The site on this target posed a problem of mixed chemistry. Part of it was a run of alanines and glycine, so small that they left shallow ground for a side chain to cover. Beside it lay a nonpolar and aromatic strand surface, and beyond that a helix carrying proline, arginine and threonine. A binder had to cover the greasy parts, satisfy the polar ones, and do both without clashing. The target was the MRM3-like substrate binding domain-containing protein from Streptomyces, and the binder was a nanobody. All structures and binding outcomes described here were computed, not measured in any experiment.

Target sequence: MTPIDAIKDPRIATARSLATRAGRDAAGLCLVEGPSLIRQARAAGARLAYVLTSVDATGDDPSLHAELCDAHMPVHTVRAGLLRKITGGAKPVDWLAVAHLPAPCSTVAPAGSPTRRPR
Starting nanobody sequence: QVQLVESGGGSVQAGGSLRLSCAASGNSFPINHTGWFRQAPGKEREGVAALDSVLEKTYYADSVKGRFTVSLDNAKNTVYLQMNSLKPEDTALYYCAAGTRFRTEGLLRPSVYNYWGQGTQVTVSA

Predicted structure:
Amino acid sequence: MTPIDAIKDPRIATARSLATRAGRDAAGLCLVEGPSLIRQARAAGARLAYVLTSVDATGDDPSLHAELCDAHMPVHTVRAGLLRKITGGAKPVDWLAVAHLPAPCSTVAPAGSPTRRPR
Amino acid sequence: QVQLVESGGGSVQAGGSLRLSCAASGNSFPINHTGWFRQAPGKEREGVAALDSVLEKTYYADSVKGRFTVSLDNAKNTVYLQMNSLKPEDTALYYCAAGTRFRTEGLLRPSVYNYWGQGTQVTVSA
């Protein structure tokens, strides 16, 4: 299983486009950052399209990895540091899910509070 | 503005092959699905082949399965339709189409596409 290592890879390019409202609306997708929010989104019935994990962090949450595999969710490993370019933030990102936008989707950090995204 | 430029159309005898190309440019957002459609005189436009550009899943009309192959070259931002074992009933104006919305179903329906090429004629003689 070869980690994604190119910024131009379609899975990376699409995830990067979701940083803006225009990109989220164009794709019908949003981002869910971190294992805690990914679990919360799944419990709330959100539909994930695929998940990206840093190659050096895939083993840090083996129960989430197993849950996603059992659900046949595409989980792709990514070279270290590449996920940070998707979020544009200074903090490291080790888990990032791409979710469908049928209803408001939270991109806010892990406080657990629901957030409505304007259209 | 997104532009789709088709090439590779032409005339061929039955049993022959053609390869259509669709080059995309000017897109502000990733193109997440691409499709090939065709319309023969007196008939409705129909989906022929499509792919999801992100996960690279492909879809085909029953009438072309096993004969046509859709593929993507991300480096060139180009989608191809390889058409083998062509039949006279494949004669049509072929259109490339693209959409920005990520989809895994309904990709042979014209209504899910935002952008369309001008079409390239394929003529298959008996």

Residues were numbered sequentially along each chain as shown. In the starting model, CDR1 residue F29 covered target helix residues A22, G23 and A26, while P30 touched S17 and N32 hydrogen-bonded to T14. From CDR2, V54 lay against R11, T14 and Y50, and L55 against Y50. Framework residue N74 touched P10. In CDR3, the T100 side chain hydrogen-bonded to the backbone of A26, R101 and F102 paired backbone to backbone with A26 and A27, and the F102 ring covered L29, A49 and H100.

The first mutant carried F29->W + T100->Y. F29 had rested on A22, G23 and A26, and T100 had both touched A26 and hydrogen-bonded to its backbone. Relative to the starting design, which was the best design so far, this mutant was predicted to bind much worse. The model gave no dependable placement for the complex, so no new contacts could be read. Both replacements were larger than the originals, and the likely reason was excess bulk against very small target residues. The starting design was kept.

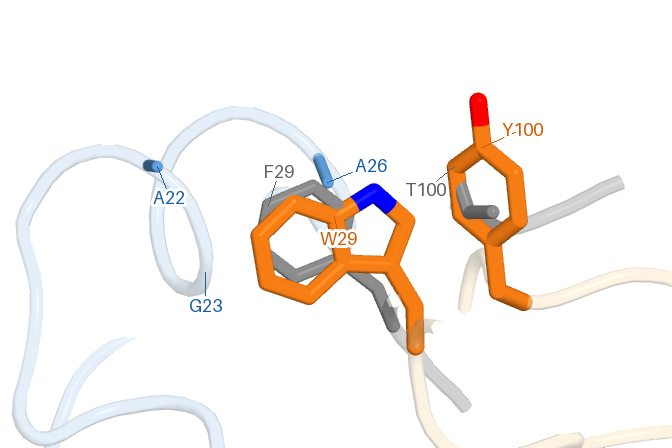
Close-up of F29->W and T100->Y with target residues A22, G23 and A26; old side chains are gray, new ones orange and target residues blue. Only one of the repeated predictions is pictured each time, with dashes for its possible hydrogen bonds; the discussion ignores those that don't recur across predictions.

The next mutant carried P30->S + S53->Y. P30, in CDR1, had touched S17 on the target, and S53, in CDR2, had only grazed P10. Following these replacements, the binder was predicted to bind the target much more weakly. Again the modelled pose was too uncertain to show what S30 or Y53 touched. Tyrosine was far larger than the serine it replaced and may have crowded the surface near P10, though the two replacements were not separated. The starting design remained the reference.

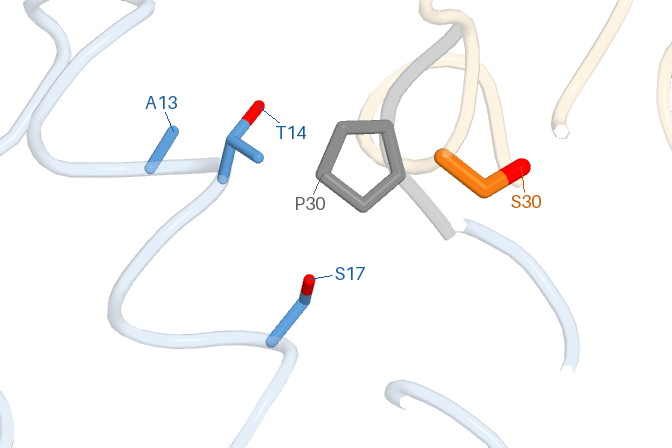
Close-up of P30->S, laid onto the earlier design's pose, with target residues A13, T14 and S17.

V54->G + L55->Q then changed two neighbors in CDR2. V54 had lain against R11, T14 and Y50, and L55 against Y50. The binder's grip on the target was, by prediction, greatly loosened by the pair. Where G54 and Q55 would have sat could not be determined with any trust. Glycine has no side chain to cover the target and glutamine is polar, so the probable cost was nonpolar contact. The best design so far was unchanged.

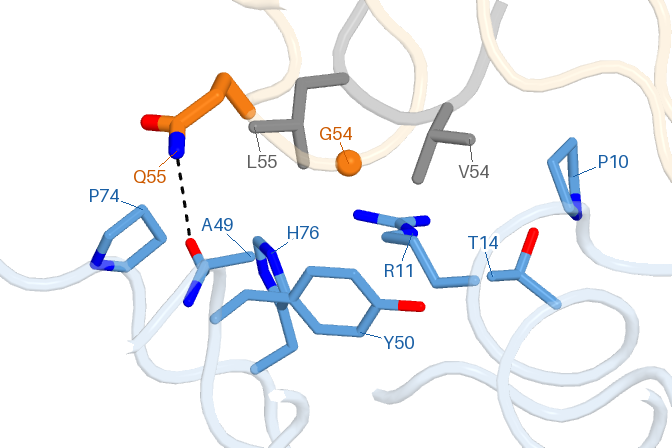
Close-up of V54->G and L55->Q with target residues P10, R11, T14, A49, Y50, P74 and H76.

The mutant V54->I + T100->I + F102->I placed isoleucine at three positions. V54 had touched R11, T14 and Y50; T100 had touched A26 and hydrogen-bonded to its backbone; F102 had covered L29, A49 and H100 while its backbone paired with A27. For this binder, the three replacements together were predicted to hinder binding severely. The complex had no trustworthy modelled arrangement. Isoleucine is nonpolar but has no aromatic ring, which may have mattered most at position 102, although the trial could not single out one replacement. The starting design was retained.

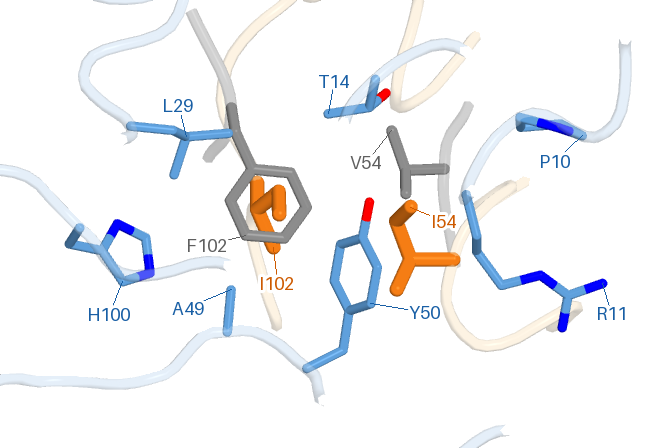
Close-up of V54->I and F102->I with target residues P10, R11, T14, L29, A49, Y50 and H100.

F29->P + S53->D + F102->V touched all three CDRs. F29 had covered A22, G23 and A26, S53 had merely brushed P10, and F102 had covered L29, A49 and H100 beside its backbone pairing with A27. The predicted call for this mutant was a large reduction in binding. No reliable contacts emerged for P29, D53 or V102. Two aromatic rings had gone at once, and their lost surface was a plausible cause, but the charge brought by aspartate could not be excluded. The starting design stood.

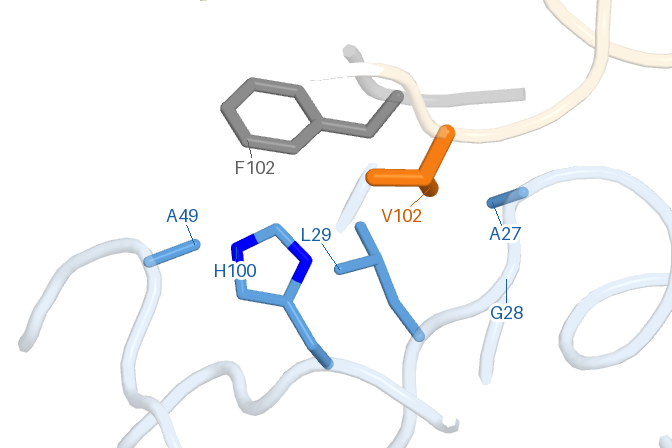
Close-up of F102->V, laid onto the earlier design's pose, with target residues A27, G28, L29, A49 and H100.

In the mutant F29->L + F102->L, leucine replaced both phenylalanines, the one over A22, G23 and A26 and the one over L29, A49 and H100. The binder was predicted to be much looser than the best design so far. The model did not commit to a position for either leucine. Because leucine is itself nonpolar, the result suggested that greasiness alone did not suffice and that at least one of the rings mattered. The starting design was carried on.

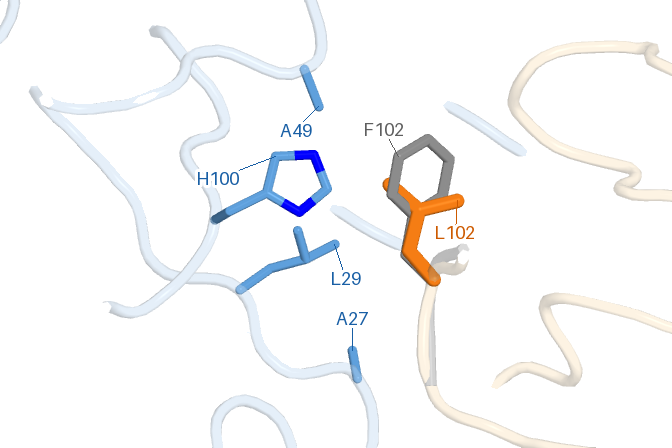
Close-up of F102->L with target residues A27, L29, A49 and H100.

R103->Y + V112->I altered two CDR3 residues that had no steady contact with the target. Relative to the best design so far, the mutant was predicted to bind better. Neither Y103 nor I112 gained a steady target contact, so the contacts did not explain the improvement, nor did they show which replacement was responsible. Both were carried forward in the new best design.

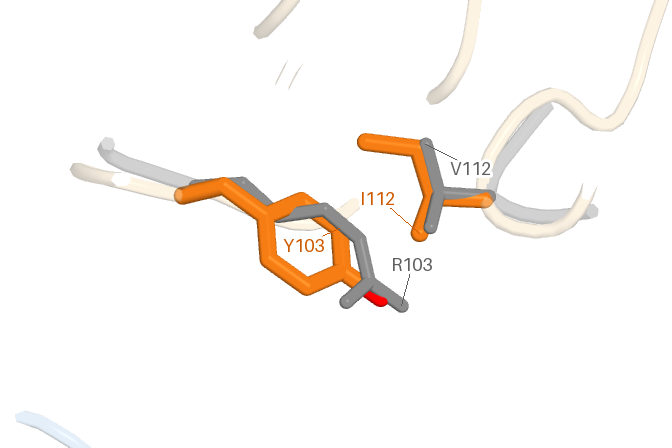
Close-up of R103->Y and V112->I, where no target residue is close enough to be drawn.

The mutant L55->E + T100->L was built on that design, in which L55 touched R11 as well as Y50. T100 still touched A26 and hydrogen-bonded to its backbone. Following the two replacements, the binder was predicted to bind the target more weakly. E55 moved to P74 and hydrogen-bonded to H76, while L100 kept its contact with A26 but lost the hydrogen bond. The new polar contact probably did not repay what the two original side chains had provided. The design with Y103 and I112 was kept.

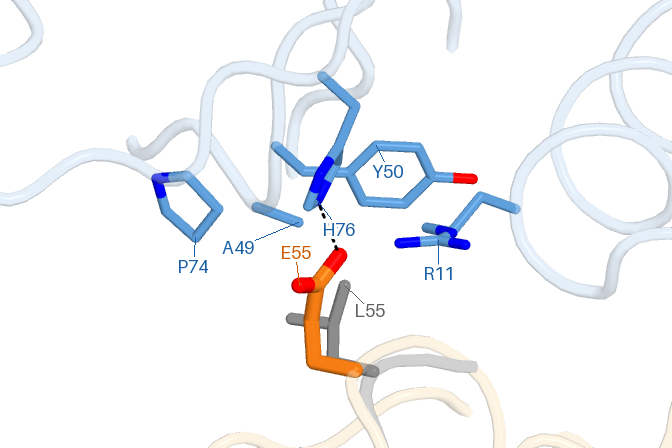
Close-up of L55->E with target residues R11, A49, Y50, P74 and H76.

V54->L + L55->E returned to the CDR2 pair. V54 had touched R11, T14 and Y50, and L55 had touched R11 and Y50. The binder's predicted grip was greatly loosened. L54 kept all of the valine's contacts and added P10, but E55 now only skimmed A49. Elsewhere, the R101 side chain gained a hydrogen bond to the backbone of D25 and lost its contact with G28. Exchanging a nonpolar side chain for a charged one at position 55 was the likelier fault, since L54 had lost nothing. The best design so far did not change.

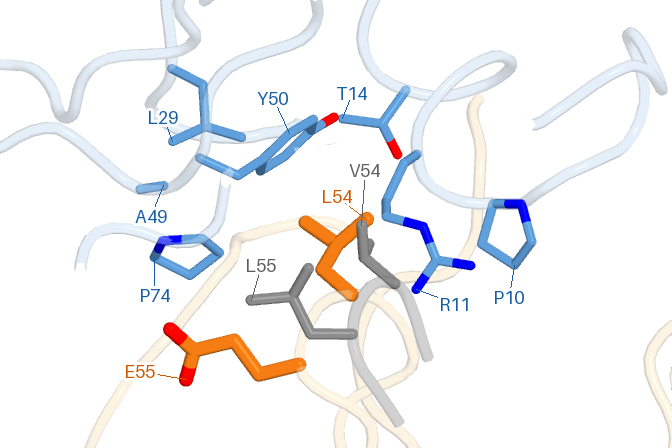
Close-up of V54->L and L55->E with target residues P10, R11, T14, L29, A49, Y50 and P74.

V54->L + T100->L combined a larger nonpolar side chain in CDR2 with one in CDR3. V54 had touched R11, T14 and Y50, and T100 had met A26 by both contact and hydrogen bond. For this binder, the combination was predicted to hinder binding. L54 again reached P10 in addition to the old contacts, L100 kept A26 without the hydrogen bond, and P30 gained A13. However, L55 lost both R11 and Y50. Those losses may have outweighed the gains, but neither replacement could be blamed alone. The previous best was retained.

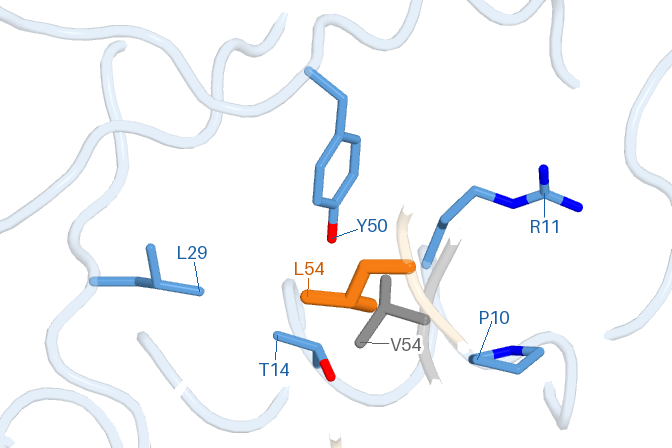
Close-up of V54->L with target residues P10, R11, T14, L29 and Y50.

The mutant F29->V + V54->I changed the phenylalanine over A22, G23 and A26 and the valine against R11, T14 and Y50. The predicted call was a large reduction in binding. The modelled complex was not settled enough to place V29 or I54. Valine is much smaller than phenylalanine and has no ring, so lost coverage of the helix was a reasonable guess, with the part played by I54 left open. The best design so far was unaltered.

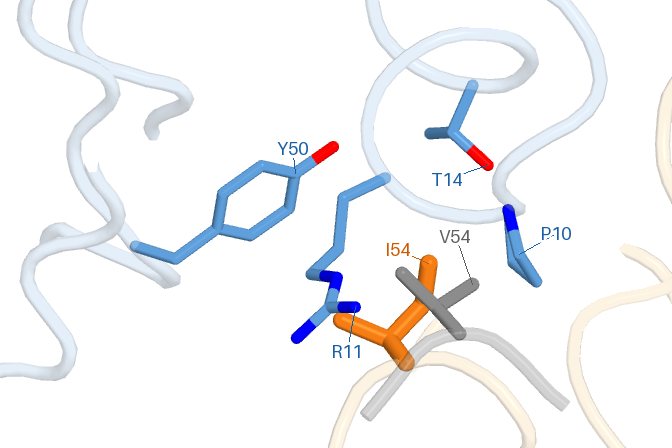
Close-up of V54->I with target residues P10, R11, T14 and Y50.

T100->S + R101->G changed adjacent CDR3 residues. T100 had touched A26 and hydrogen-bonded to its backbone; R101 had paired backbone to backbone with A26 and lain against A27 and G28. The binder was predicted to be much looser than the best design so far. No contact of S100 or G101 could be assigned with confidence. Glycine has no side chain with which to cover A27 and G28, which may have contributed. The design with Y103 and I112 went on.

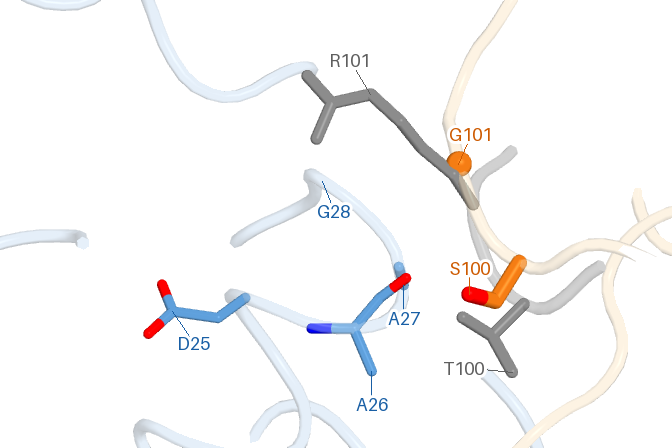
Close-up of T100->S and R101->G, laid onto the earlier design's pose, with target residues D25, A26, A27 and G28.

The mutant T100->L + F102->Y + E105->D made three changes in CDR3. T100 had touched and hydrogen-bonded to A26, F102 had covered L29, A49 and H100 with its backbone paired to A27, and E105 had made no steady target contact. Relative to the best design so far, this mutant was expected to bind better. L100 kept A26 but gave up the hydrogen bond, Y102 reproduced every contact of F102, and D105 remained without one. In CDR2, L55 gained H76. Tyrosine had kept the aromatic ring, which probably explained why its contacts survived, but the source of the predicted gain was not isolated. All three replacements joined the new best design.

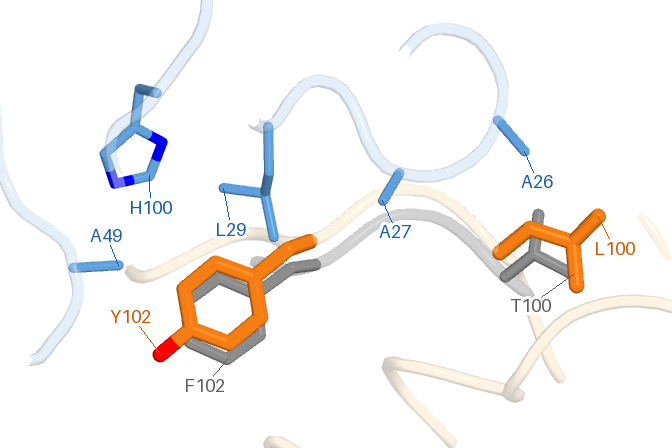
Close-up of T100->L and F102->Y with target residues A26, A27, L29, A49 and H100.

V54->L + N114->A followed on this background. V54 had touched R11, T14 and Y50, while N114, in CDR3, had made no steady contact. Following the replacements, the binder was predicted to bind the target more weakly. L54 added P10, E56 formed a salt bridge with R11, and the R101 side chain hydrogen-bonded to the backbone of D25. Against this, L55 lost R11, Y50 and H76. That loss of nonpolar contact may have counted, though A114, which still touched nothing, could have acted in ways the contacts did not show. Neither replacement was kept.

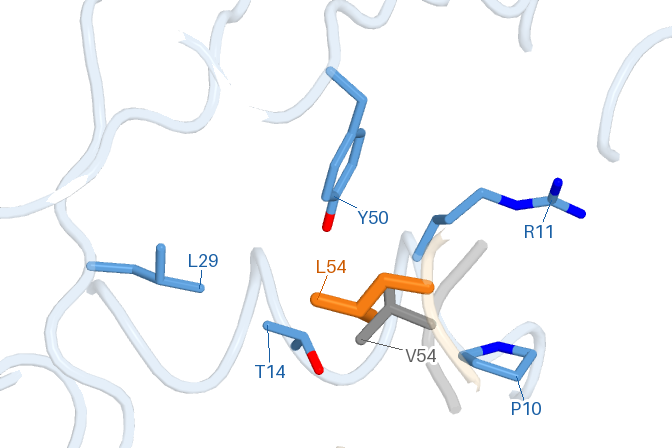
Close-up of V54->L with target residues P10, R11, T14, L29 and Y50.

F29->I + Y102->H changed both aromatic positions. F29 had covered A22, G23 and A26, and Y102 had covered L29, A49 and H100 while its backbone paired with A27. The binder's grip on the target was, by prediction, greatly loosened. The model offered no firm position for I29 or H102. Histidine is still aromatic but smaller and more polar than tyrosine, and isoleucine has no ring, so reduced ring coverage was the probable common theme. The best design so far stayed in place.

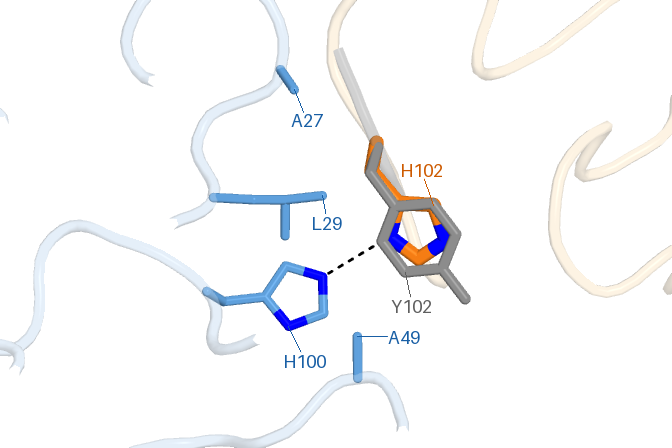
Close-up of Y102->H with target residues A27, L29, A49 and H100.

In the mutant N32->F + Y102->E, N32 had supplied a hydrogen bond to T14, and Y102 had covered L29, A49 and H100. For this binder, the two replacements were predicted to hinder binding severely. The pose was too doubtful to read contacts for F32 or E102. Phenylalanine's side chain cannot hydrogen-bond as asparagine's does, and glutamate's charge suited the nonpolar L29 and A49 poorly; either could have contributed. The best design so far was left as it was.

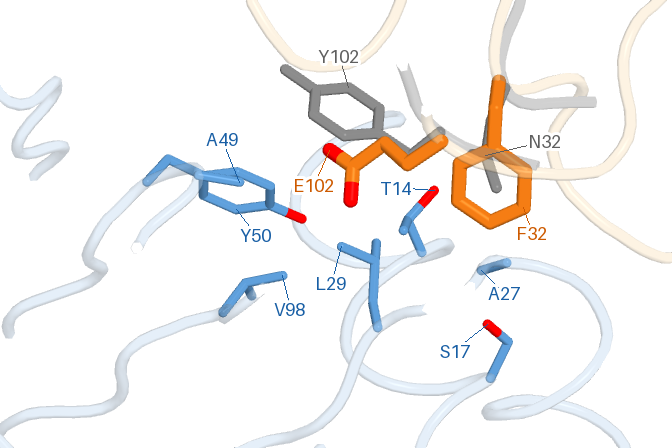
Close-up of N32->F and Y102->E, laid onto the earlier design's pose, with target residues T14, S17, A27, L29, A49, Y50 and V98.

P30->Y + Y102->L paired a CDR1 change with another at position 102. P30 now touched T14 as well as S17, and Y102 still covered L29, A49 and H100. The predicted call was a large reduction in binding. Neither Y30 nor L102 could be located reliably against the target. Losing the ring at 102 was a likely contributor, but the much larger side chain at 30 was not ruled out. The same best design was carried on.

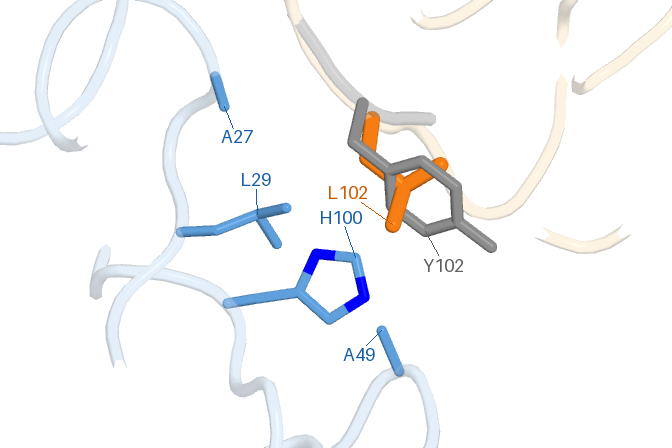
Close-up of Y102->L, laid onto the earlier design's pose, with target residues A27, L29, A49 and H100.

The mutant S53->I + V54->L changed adjacent CDR2 residues. S53 had scarcely met P10, and V54 had touched R11, T14 and Y50. The binder was predicted to be tighter than the best design so far. I53 now lay firmly against P10, and L54 touched P10 along with the valine's old partners, while its backbone hydrogen-bonded to R11. E56 formed a salt bridge with R11, although L55 lost R11, Y50 and H76. The added nonpolar cover over P10 probably helped, but the separate shares of I53 and L54 were unknown. Both replacements were adopted.

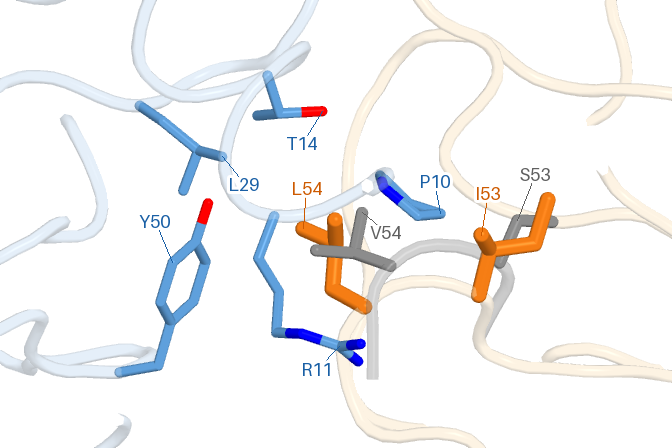
Close-up of S53->I and V54->L with target residues P10, R11, T14, L29 and Y50.

This last mutant was the overall best. It differed from the starting nanobody by S53->I, V54->L, T100->L, F102->Y, R103->Y, E105->D and V112->I, and was predicted to bind far better than it, with a confidently modelled interface.

Final nanobody sequence: QVQLVESGGGSVQAGGSLRLSCAASGNSFPINHTGWFRQAPGKEREGVAALDILLEKTYYADSVKGRFTVSLDNAKNTVYLQMNSLKPEDTALYYCAAGLRYYTDGLLRPSIYNYWGQGTQVTVSA

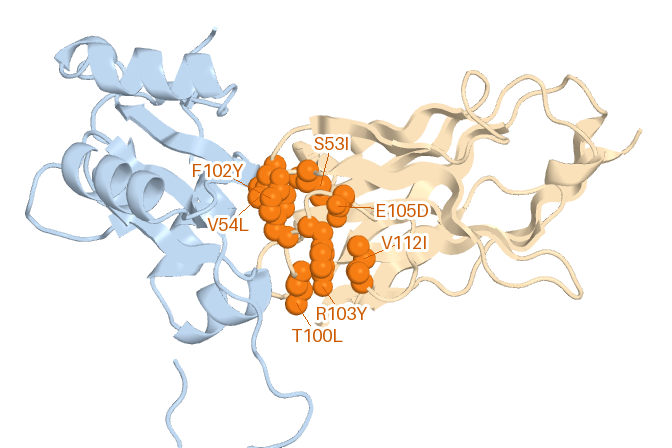
The whole final complex, with the target in pale blue, the binder in pale orange and the side chains that differ from the start as orange spheres.

Taken together, the predictions favored a binder that met this target with an aromatic ring at both position 29 and position 102. At position 29 they favored phenylalanine over A22, G23 and A26; tryptophan, proline, leucine, valine and isoleucine all appeared in mutants with much weaker predicted binding, though always beside other replacements. At position 102 they favored phenylalanine or tyrosine over L29, A49 and H100, and disfavored aliphatic, charged or histidine side chains, with the same caveat.

In CDR2, the predictions favored nonpolar side chains facing P10, R11, T14 and Y50. Isoleucine at 53 and leucine at 54 succeeded together, but leucine at 54 also appeared in mutants predicted to be weaker, so its value seemed to depend on its companions. Position 55 was best left as leucine, since glutamine and glutamate appeared only in mutants with weaker predicted binding. E56 was worth keeping for its salt bridge with R11, although that bridge also formed in a mutant predicted to be weaker and so did not guarantee a gain.

At position 100, leucine was acceptable in the best design even without threonine's hydrogen bond, but it too had mixed results. The predictions gave reason to keep N32 for its hydrogen bond to T14, P30 for its contacts with T14 and S17, and R101 for its backbone pairing with A26 and its cover over A27 and G28. N74, which touched P10, was never varied. The changes the predictions advised against were oversized side chains against the alanines and glycine, charge over the nonpolar strand surface, and loss of either aromatic ring.